The target is a BclA C-terminal domain-containing protein.

Target sequence: MILGGTNIPLSNNQSLGNFTVNASNDIFTIPVTGRYHLTYQVNTTTSLLAGTRLLLNASTPIPGSIFSPTLSTSNYSNNLITNLNAGNTISLQLFGILSVVNLVGGGSTGASLTIIRID

Starting minibinder sequence: DFRFGPYGMNREEARRMMRRHRREVIRRYGSRRRARRIVRIFNRIIELLERGEESEEFERRLNELLYELVREIRELLNE

This is the structural model for those sequences.
Amino acid sequence: MILGGTNIPLSNNQSLGNFTVNASNDIFTIPVTGRYHLTYQVNTTTSLLAGTRLLLNASTPIPGSIFSPTLSTSNYSNNLITNLNAGNTISLQLFGILSVVNLVGGGSTGASLTIIRID
Amino acid sequence: DFRFGPYGMNREEARRMMRRHRREVIRRYGSRRRARRIVRIFNRIIELLERGEESEEFERRLNELLYELVREIRELLNE
């Protein structure tokens, strides 16, 4: 039984442009300071007491990115607009009680993260 | 495995999550006997997270309560 969080790897169908990603495909580096539209979706098998959020620089939940449905769900999504600086990192995290949560399709095939600079 | 730290929830975050779900069980299912049992399990977890000293016994006790909570919530949702 795990009570905590884990980064969701996003290795399939990457379109990075000037973004970079770490070897585990779970931490994305912002290339240019600006205003960004962030959107994610996560599909899981069975989940209880779990939520999703975006982490700024590996540890700080981005305000407005948290999606924490009550009790049970299999779909998580959120979107927001926020300012980011060059060199910031973004990761998508699943948190809560994680012992019974699996992504549909085994890892990144059940999740997506889109980061678009608008200004 | 039970983890706290940069990739996990700290105790305060865990307590907030437990209180949020407890509130929803009361709101949606407050008239059911199983819901009262579930609320007591949430309360015990919240108390342990607030006052328990980190140790092998703390981790064992937390895991026991989490398993019981998940089992009882699954039963509630199948009623």

Every structure and outcome we discuss is computed, not measured by experiment.

## Variant 1: position 3

Following p.Arg3His, the binder is predicted to bind more strongly than the starting design. Arginine in this binder loop only grazes target Leu3, whereas histidine grazes target Leu98 and Ser99. The loop may be settling differently, though such light contacts hardly explain the gain. This variant becomes the running best.

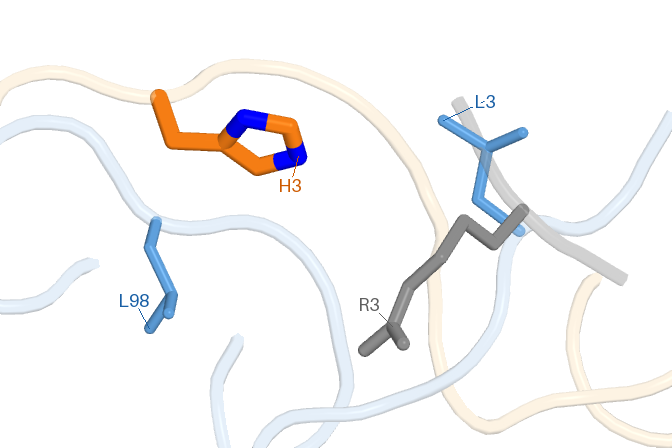
Here is p.Arg3His by target Leu3 and Leu98, with the old binder laid onto the new pose, the old side chain gray, the new orange and target residues blue. Dashes in these pictures mark polar contacts in a single prediction; only those that persist from model to model count as bonds in the text.

## Variant 2: positions 2 and 21

The p.Phe2Gln + p.His21Asn pair increases predicted affinity. Binder Phe2 now rests against target Ser99 and Val100, while glutamine only brushes target Leu98 and Ser99. In helix 1, binder Asn21 preserves histidine's packing against target Leu49, Thr70 and Leu71, and its hydrogen bond to the Leu71 backbone. We cannot divide the credit, and both edits carry forward.

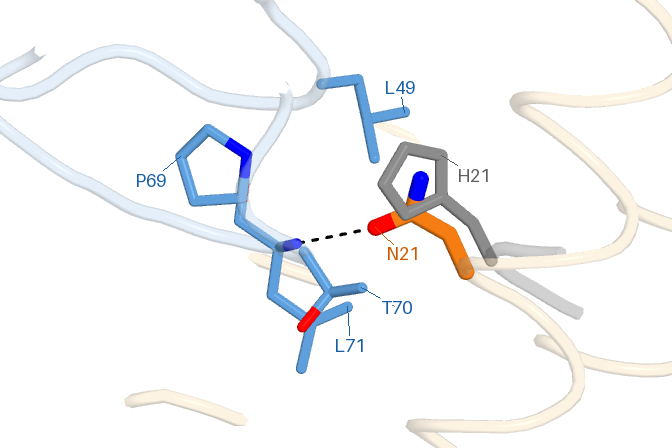
We see p.His21Asn among target Leu49, Pro69, Thr70 and Leu71.

## Variant 3: positions 9 and 69

In the prediction, p.Met9Asp + p.Leu69Val looks like a far worse binder than the running best. Binder Met9 normally covers target Phe95 and Gly96, and binder Leu69, in helix 3, meets target Leu49. No reliable pose emerges. Placing a charge against a nonpolar patch could be costly, as could shortening the leucine.

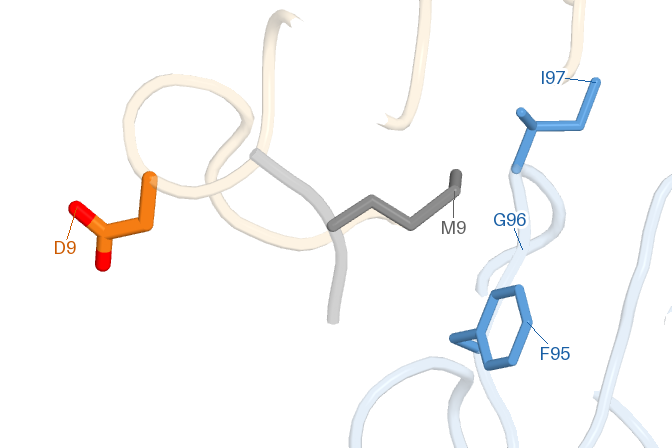
Laid onto the earlier pose, p.Met9Asp appears beside target Phe95, Gly96 and Ile97.

## Variant 4: position 9

The p.Met9Asn variant is modelled to associate far less readily than the running best. Asparagine loses methionine's hold on target Phe95 and Gly96, the pose shifts, and binder Met17 leaves target Ala50. This single edit suggests that the patch needs a long, nonpolar partner.

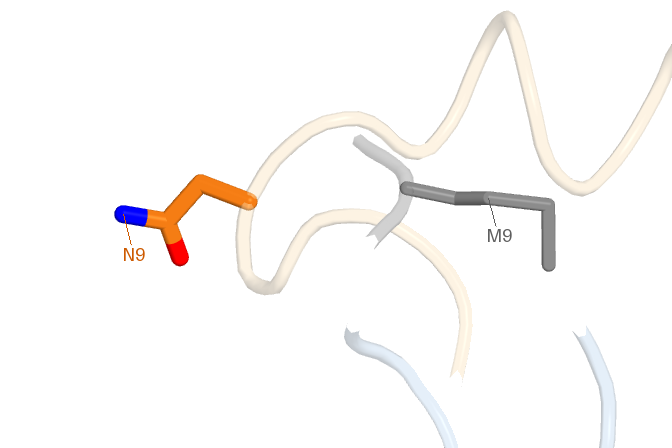
Here is p.Met9Asn, with the old binder laid onto the new pose and no target residue within drawing range.

## Variant 5: positions 9 and 77

The computed effect of p.Met9Ile + p.Leu77Phe on binding is strongly unfavorable, and the binder cannot be placed with confidence. Isoleucine is nonpolar, but its branching may fit target Phe95 and Gly96 poorly. Alternatively, phenylalanine may crowd target Leu48 and Ser72, which binder Leu77 only skims.

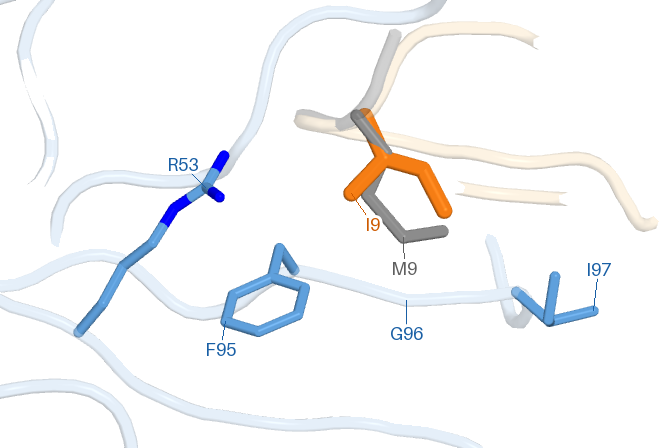
This view shows p.Met9Ile with target Arg53, Phe95, Gly96 and Ile97.

## Variant 6: positions 7 and 24

With p.Tyr7Ala + p.Glu24Lys, binding is expected to fall sharply. In the running best, binder Tyr7 lies against target Gly4 and shares a backbone hydrogen bond with target Gly96, while binder Glu24, in helix 1, meets target Thr70 and Leu71. The variant has no dependable pose, and either the lost ring or the reversed charge could be responsible.

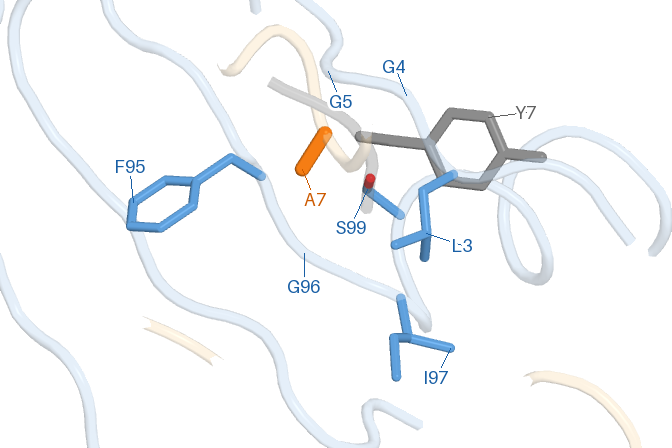
We see p.Tyr7Ala near target Gly4, Gly96, Ile97 and Ser99.

## Variant 7: positions 29 and 77

Following p.Tyr29Gln + p.Leu77Glu, the binder is predicted to bind more strongly. Where leucine made only glancing contact from helix 3, binder Glu77 hydrogen-bonds to the backbone and side chain of target Ser72. Binder Gln29 gives up tyrosine's faint contact with target Leu71, against which binder Ile73 now packs, while binder Met17 leaves target Gly96. A polar partner for the serine plausibly helps, though it is not tested alone. We keep both edits.

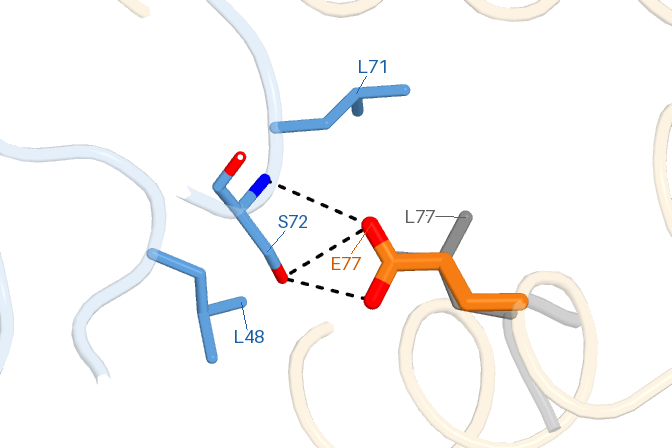
Here p.Leu77Glu appears with target Leu48, Leu71 and Ser72.

## Variant 8: positions 21 and 74

The p.Asn21Phe + p.Arg74Gly pair greatly decreases predicted affinity, leaving no trustworthy pose. Phenylalanine cannot reproduce asparagine's hydrogen bond to the backbone of target Leu71. Glycine removes the side chain resting on target Leu48 and may also loosen helix 3.

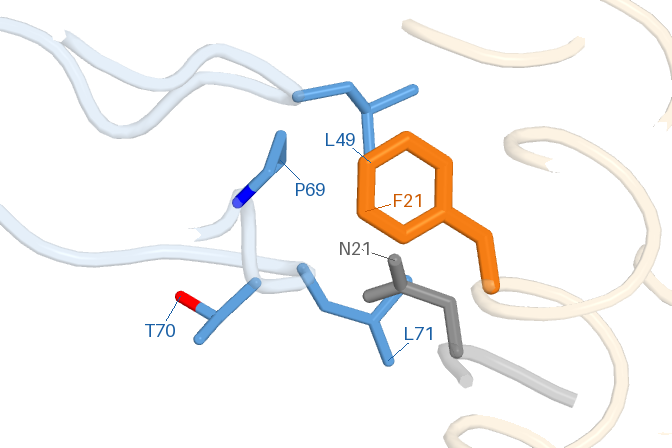
This is p.Asn21Phe among target Leu49, Pro69, Thr70 and Leu71.

## Variant 9: positions 18 and 24

As modelled, p.Met18Arg + p.Glu24Leu looks like a much worse binder than the running best. Arginine brings charge to where binder Met18 brushes the nonpolar target residues Leu49 and Ile97, and leucine removes a carboxylate beside target Thr70 and Leu71. Either might hurt, but the pose is too uncertain to tell.

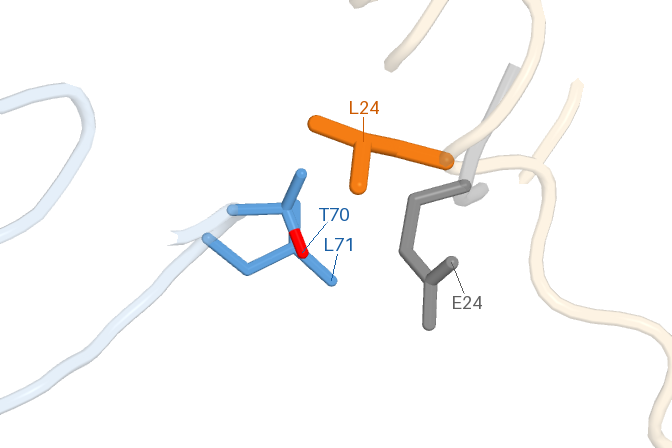
Laid onto the earlier pose, p.Glu24Leu sits by target Thr70 and Leu71.

## Variant 10: positions 7 and 20

The p.Tyr7Phe + p.Arg20Met variant is predicted to associate much less readily. Phenylalanine retains tyrosine's current contacts with target Gly4 and Gly96 through Ser99. Methionine, in helix 1, loses arginine's hydrogen bond to target Ser68. Elsewhere, binder Met17 regains target Gly96 and binder Arg74 leaves target Leu48. The lost hydrogen bond is a likely cause, although tyrosine's hydroxyl may matter too.

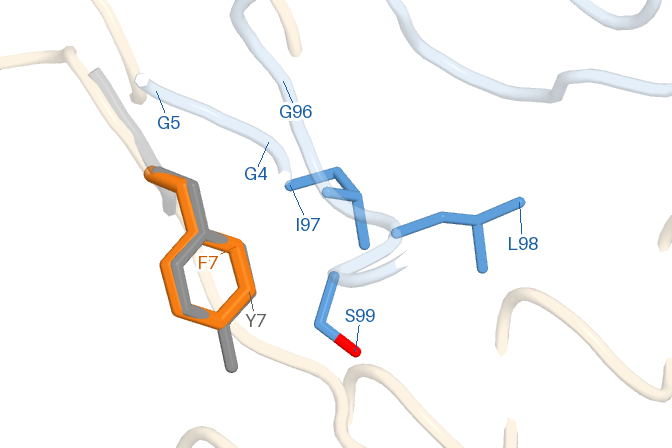
We see p.Tyr7Phe with target Gly4, Gly5 and Gly96 through Ser99.

## Variant 11: position 28

For p.Arg28Lys, the computed effect on binding is strongly unfavorable. Arginine in this binder loop leans on target Leu71. Lysine finds no lasting contact, and binder Glu77 loses its bond to the backbone of target Ser72. Since the charge is unchanged, arginine's reach or flat guanidinium group probably matters.

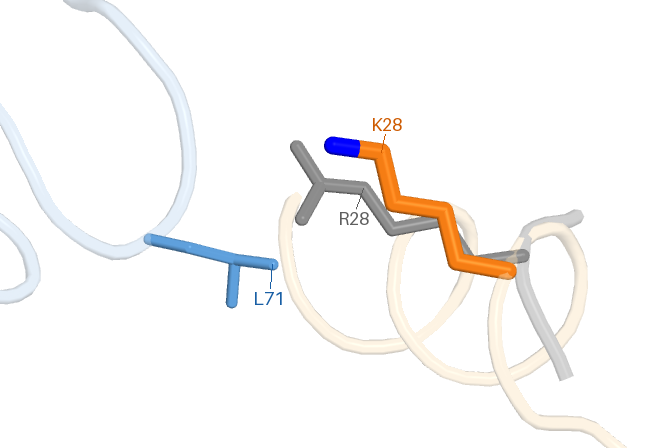
Here is p.Arg28Lys beside target Leu71.

## Variant 12: positions 20 and 24

With p.Arg20Gln + p.Glu24Trp, expected binding drops far below the running best, and no convincing pose appears. Glutamine may be too short to keep arginine's bond to target Ser68, while tryptophan may be too bulky for glutamate's place against target Thr70 and Leu71.

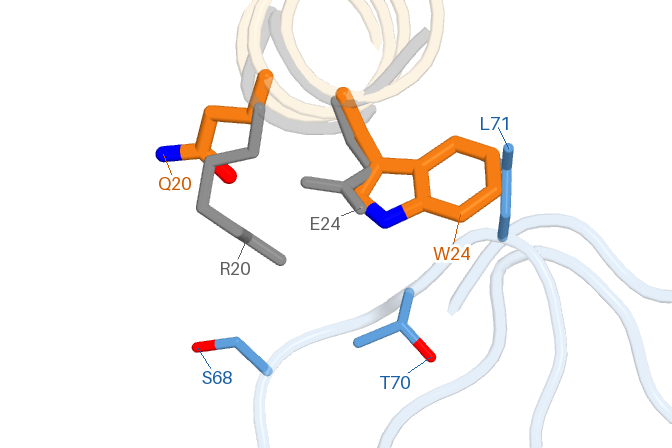
This view shows p.Arg20Gln + p.Glu24Trp with target Ser68, Thr70 and Leu71.

## Variant 13: positions 7 and 74

Following p.Tyr7Asp + p.Arg74Ile, the binder is predicted to bind far more weakly. Aspartate trades tyrosine's contacts for a backbone hydrogen bond to target Gln93, and isoleucine scarcely reaches target Leu48. The pose shifts, bringing binder Phe4 and Met9 onto target Leu3, while binder His3 and Gly5 lose their backbone bonds to target Ser99 and Ile97. The ring may therefore help hold this loop in register.

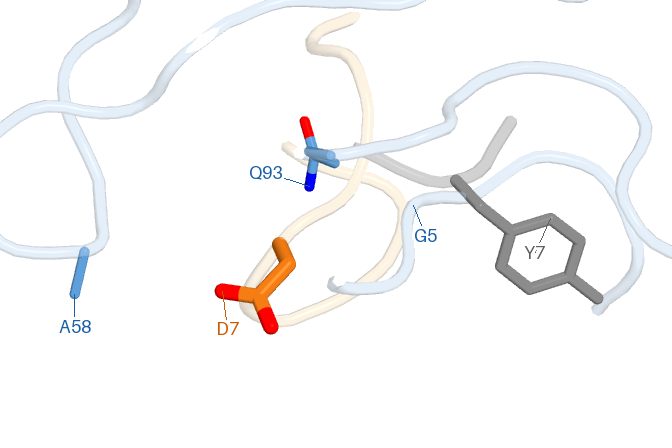
With the old binder laid onto the new pose, p.Tyr7Asp appears by target Gly5, Ala58 and Gln93.

## Variant 14: positions 7 and 17

The p.Tyr7Ile + p.Met17Tyr pair sharply lowers modelled affinity, and the pose is unresolved. Isoleucine may be a poor substitute for a flat ring against target Gly4. In helix 1, tyrosine may overfill methionine's space against target Leu49, Ala50 and Phe95.

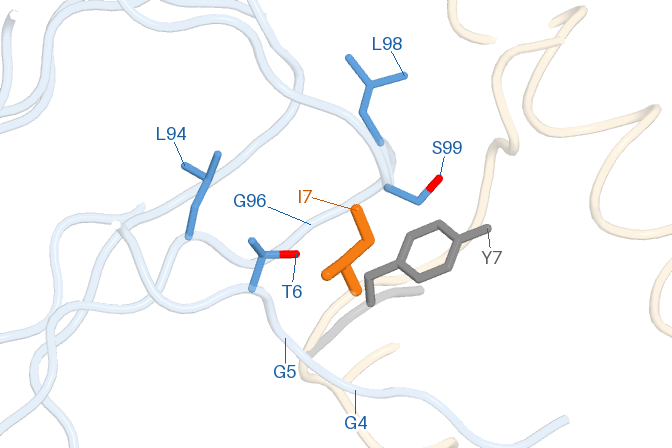
We see p.Tyr7Ile near target Gly4, Gly96, Leu98 and Ser99.

## Variant 15: position 24

On its own, p.Glu24Leu looks like a far worse binder in the prediction, with no reliable pose. This edit could thus account for variant 9 without p.Met18Arg. Glutamate's packing against target Thr70 and Leu71 does not explain so large a loss, so its charge or shape may contribute.

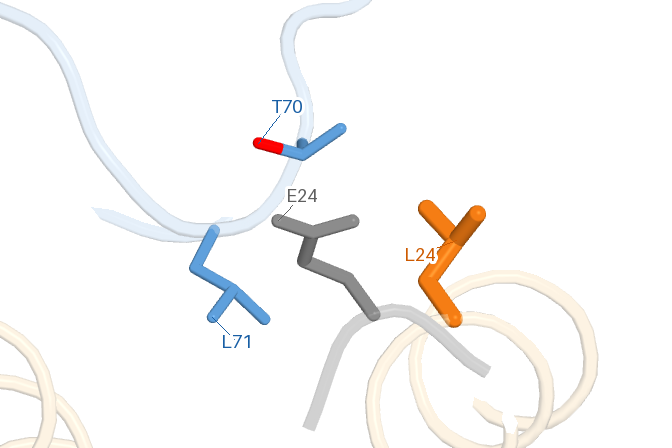
Here is p.Glu24Leu next to target Thr70 and Leu71.

## Variant 16: positions 7 and 70

The p.Tyr7Lys + p.Val70Phe variant is computed to associate far less readily, and its placement is uncertain. Lysine puts a flexible, charged chain where the ring meets target Ile97 and Leu98. In helix 3, phenylalanine may crowd valine's partner, target Leu48.

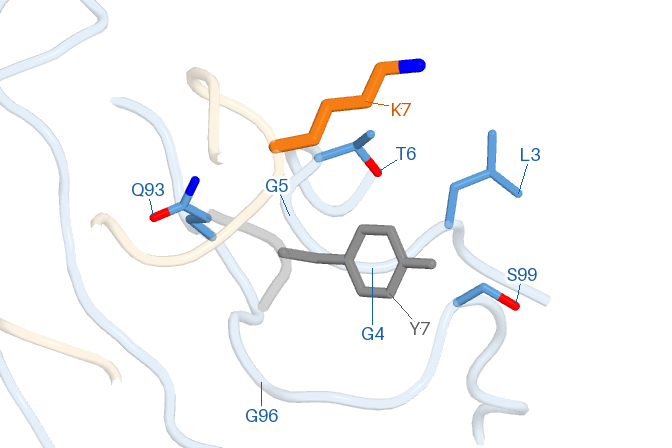
Laid onto the earlier pose, p.Tyr7Lys appears near target Gly4, Gln93, Gly96 and Ser99.

## Variant 17: positions 6 and 18

The predicted effect of p.Pro6Leu + p.Met18Leu on binding is favorable. Binder Leu6, like proline, only grazes target Gly96, and binder Leu18 loses methionine's light contacts. Binder Gln2 gains packing against target Val100, while binder Ile73 and Arg74 leave target Leu49 and Leu48, respectively. These contacts offer no clear explanation. Both edits stay.

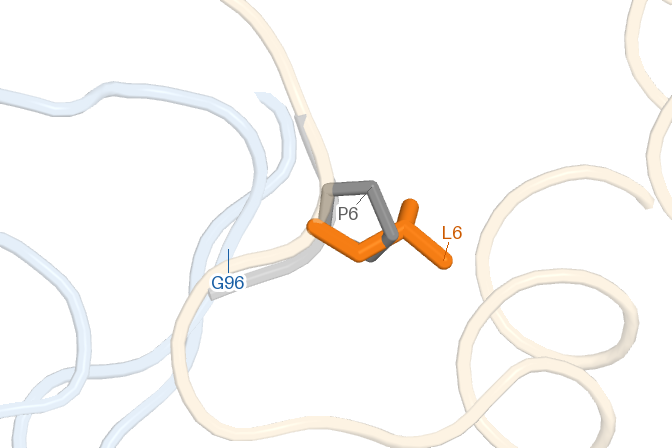
This is p.Pro6Leu beside target Gly96.

## What the predictions favor

Variant 17 is the overall best, predicted to bind far better than the start. It carries p.Phe2Gln + p.Arg3His + p.Pro6Leu + p.Met18Leu + p.His21Asn + p.Tyr29Gln + p.Leu77Glu.

Final sequence: DQHFGLYGMNREEARRMLRRNRREVIRRQGSRRRARRIVRIFNRIIELLERGEESEEFERRLNELLYELVREIRELENE

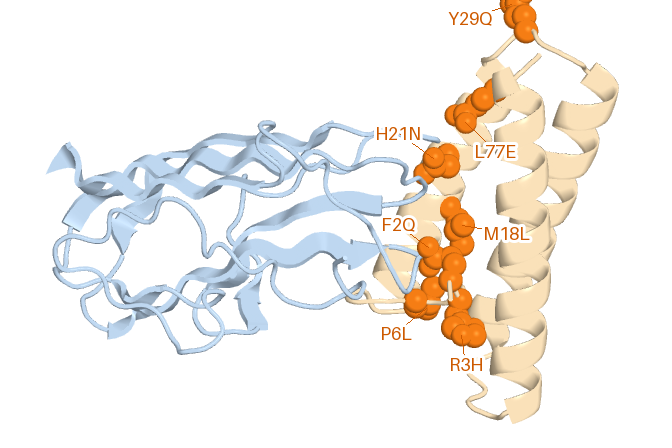
The whole final complex shows the target in pale blue and the binder in pale orange, with side chains that differ from the start as orange spheres.

So what does this target want? Along target Gly96 through Val100, the predictions favor a binder loop that pairs backbone to backbone through His3, Gly5 and Tyr7, with Gln2 adding hydrogen bonds. They favor tyrosine's ring at binder position 7 and flexible, nonpolar methionine at position 9, over target Phe95.

Around target Leu48 and Leu49, the favored design uses nonaromatic, hydrophobic side chains: binder Met17, Leu69, Val70 and Ile73. Along target Ser68 through Ser72, it uses polar ones: binder Arg20, Asn21 and Glu77 for hydrogen bonds, and Glu24 and Arg28 for packing.

Single edits argue most clearly against binder Asn9, Leu24 and Lys28. Paired edits suggest, less directly, that we avoid replacing binder Tyr7 or Arg20, or adding bulky aromatic rings to the helix faces that meet the target.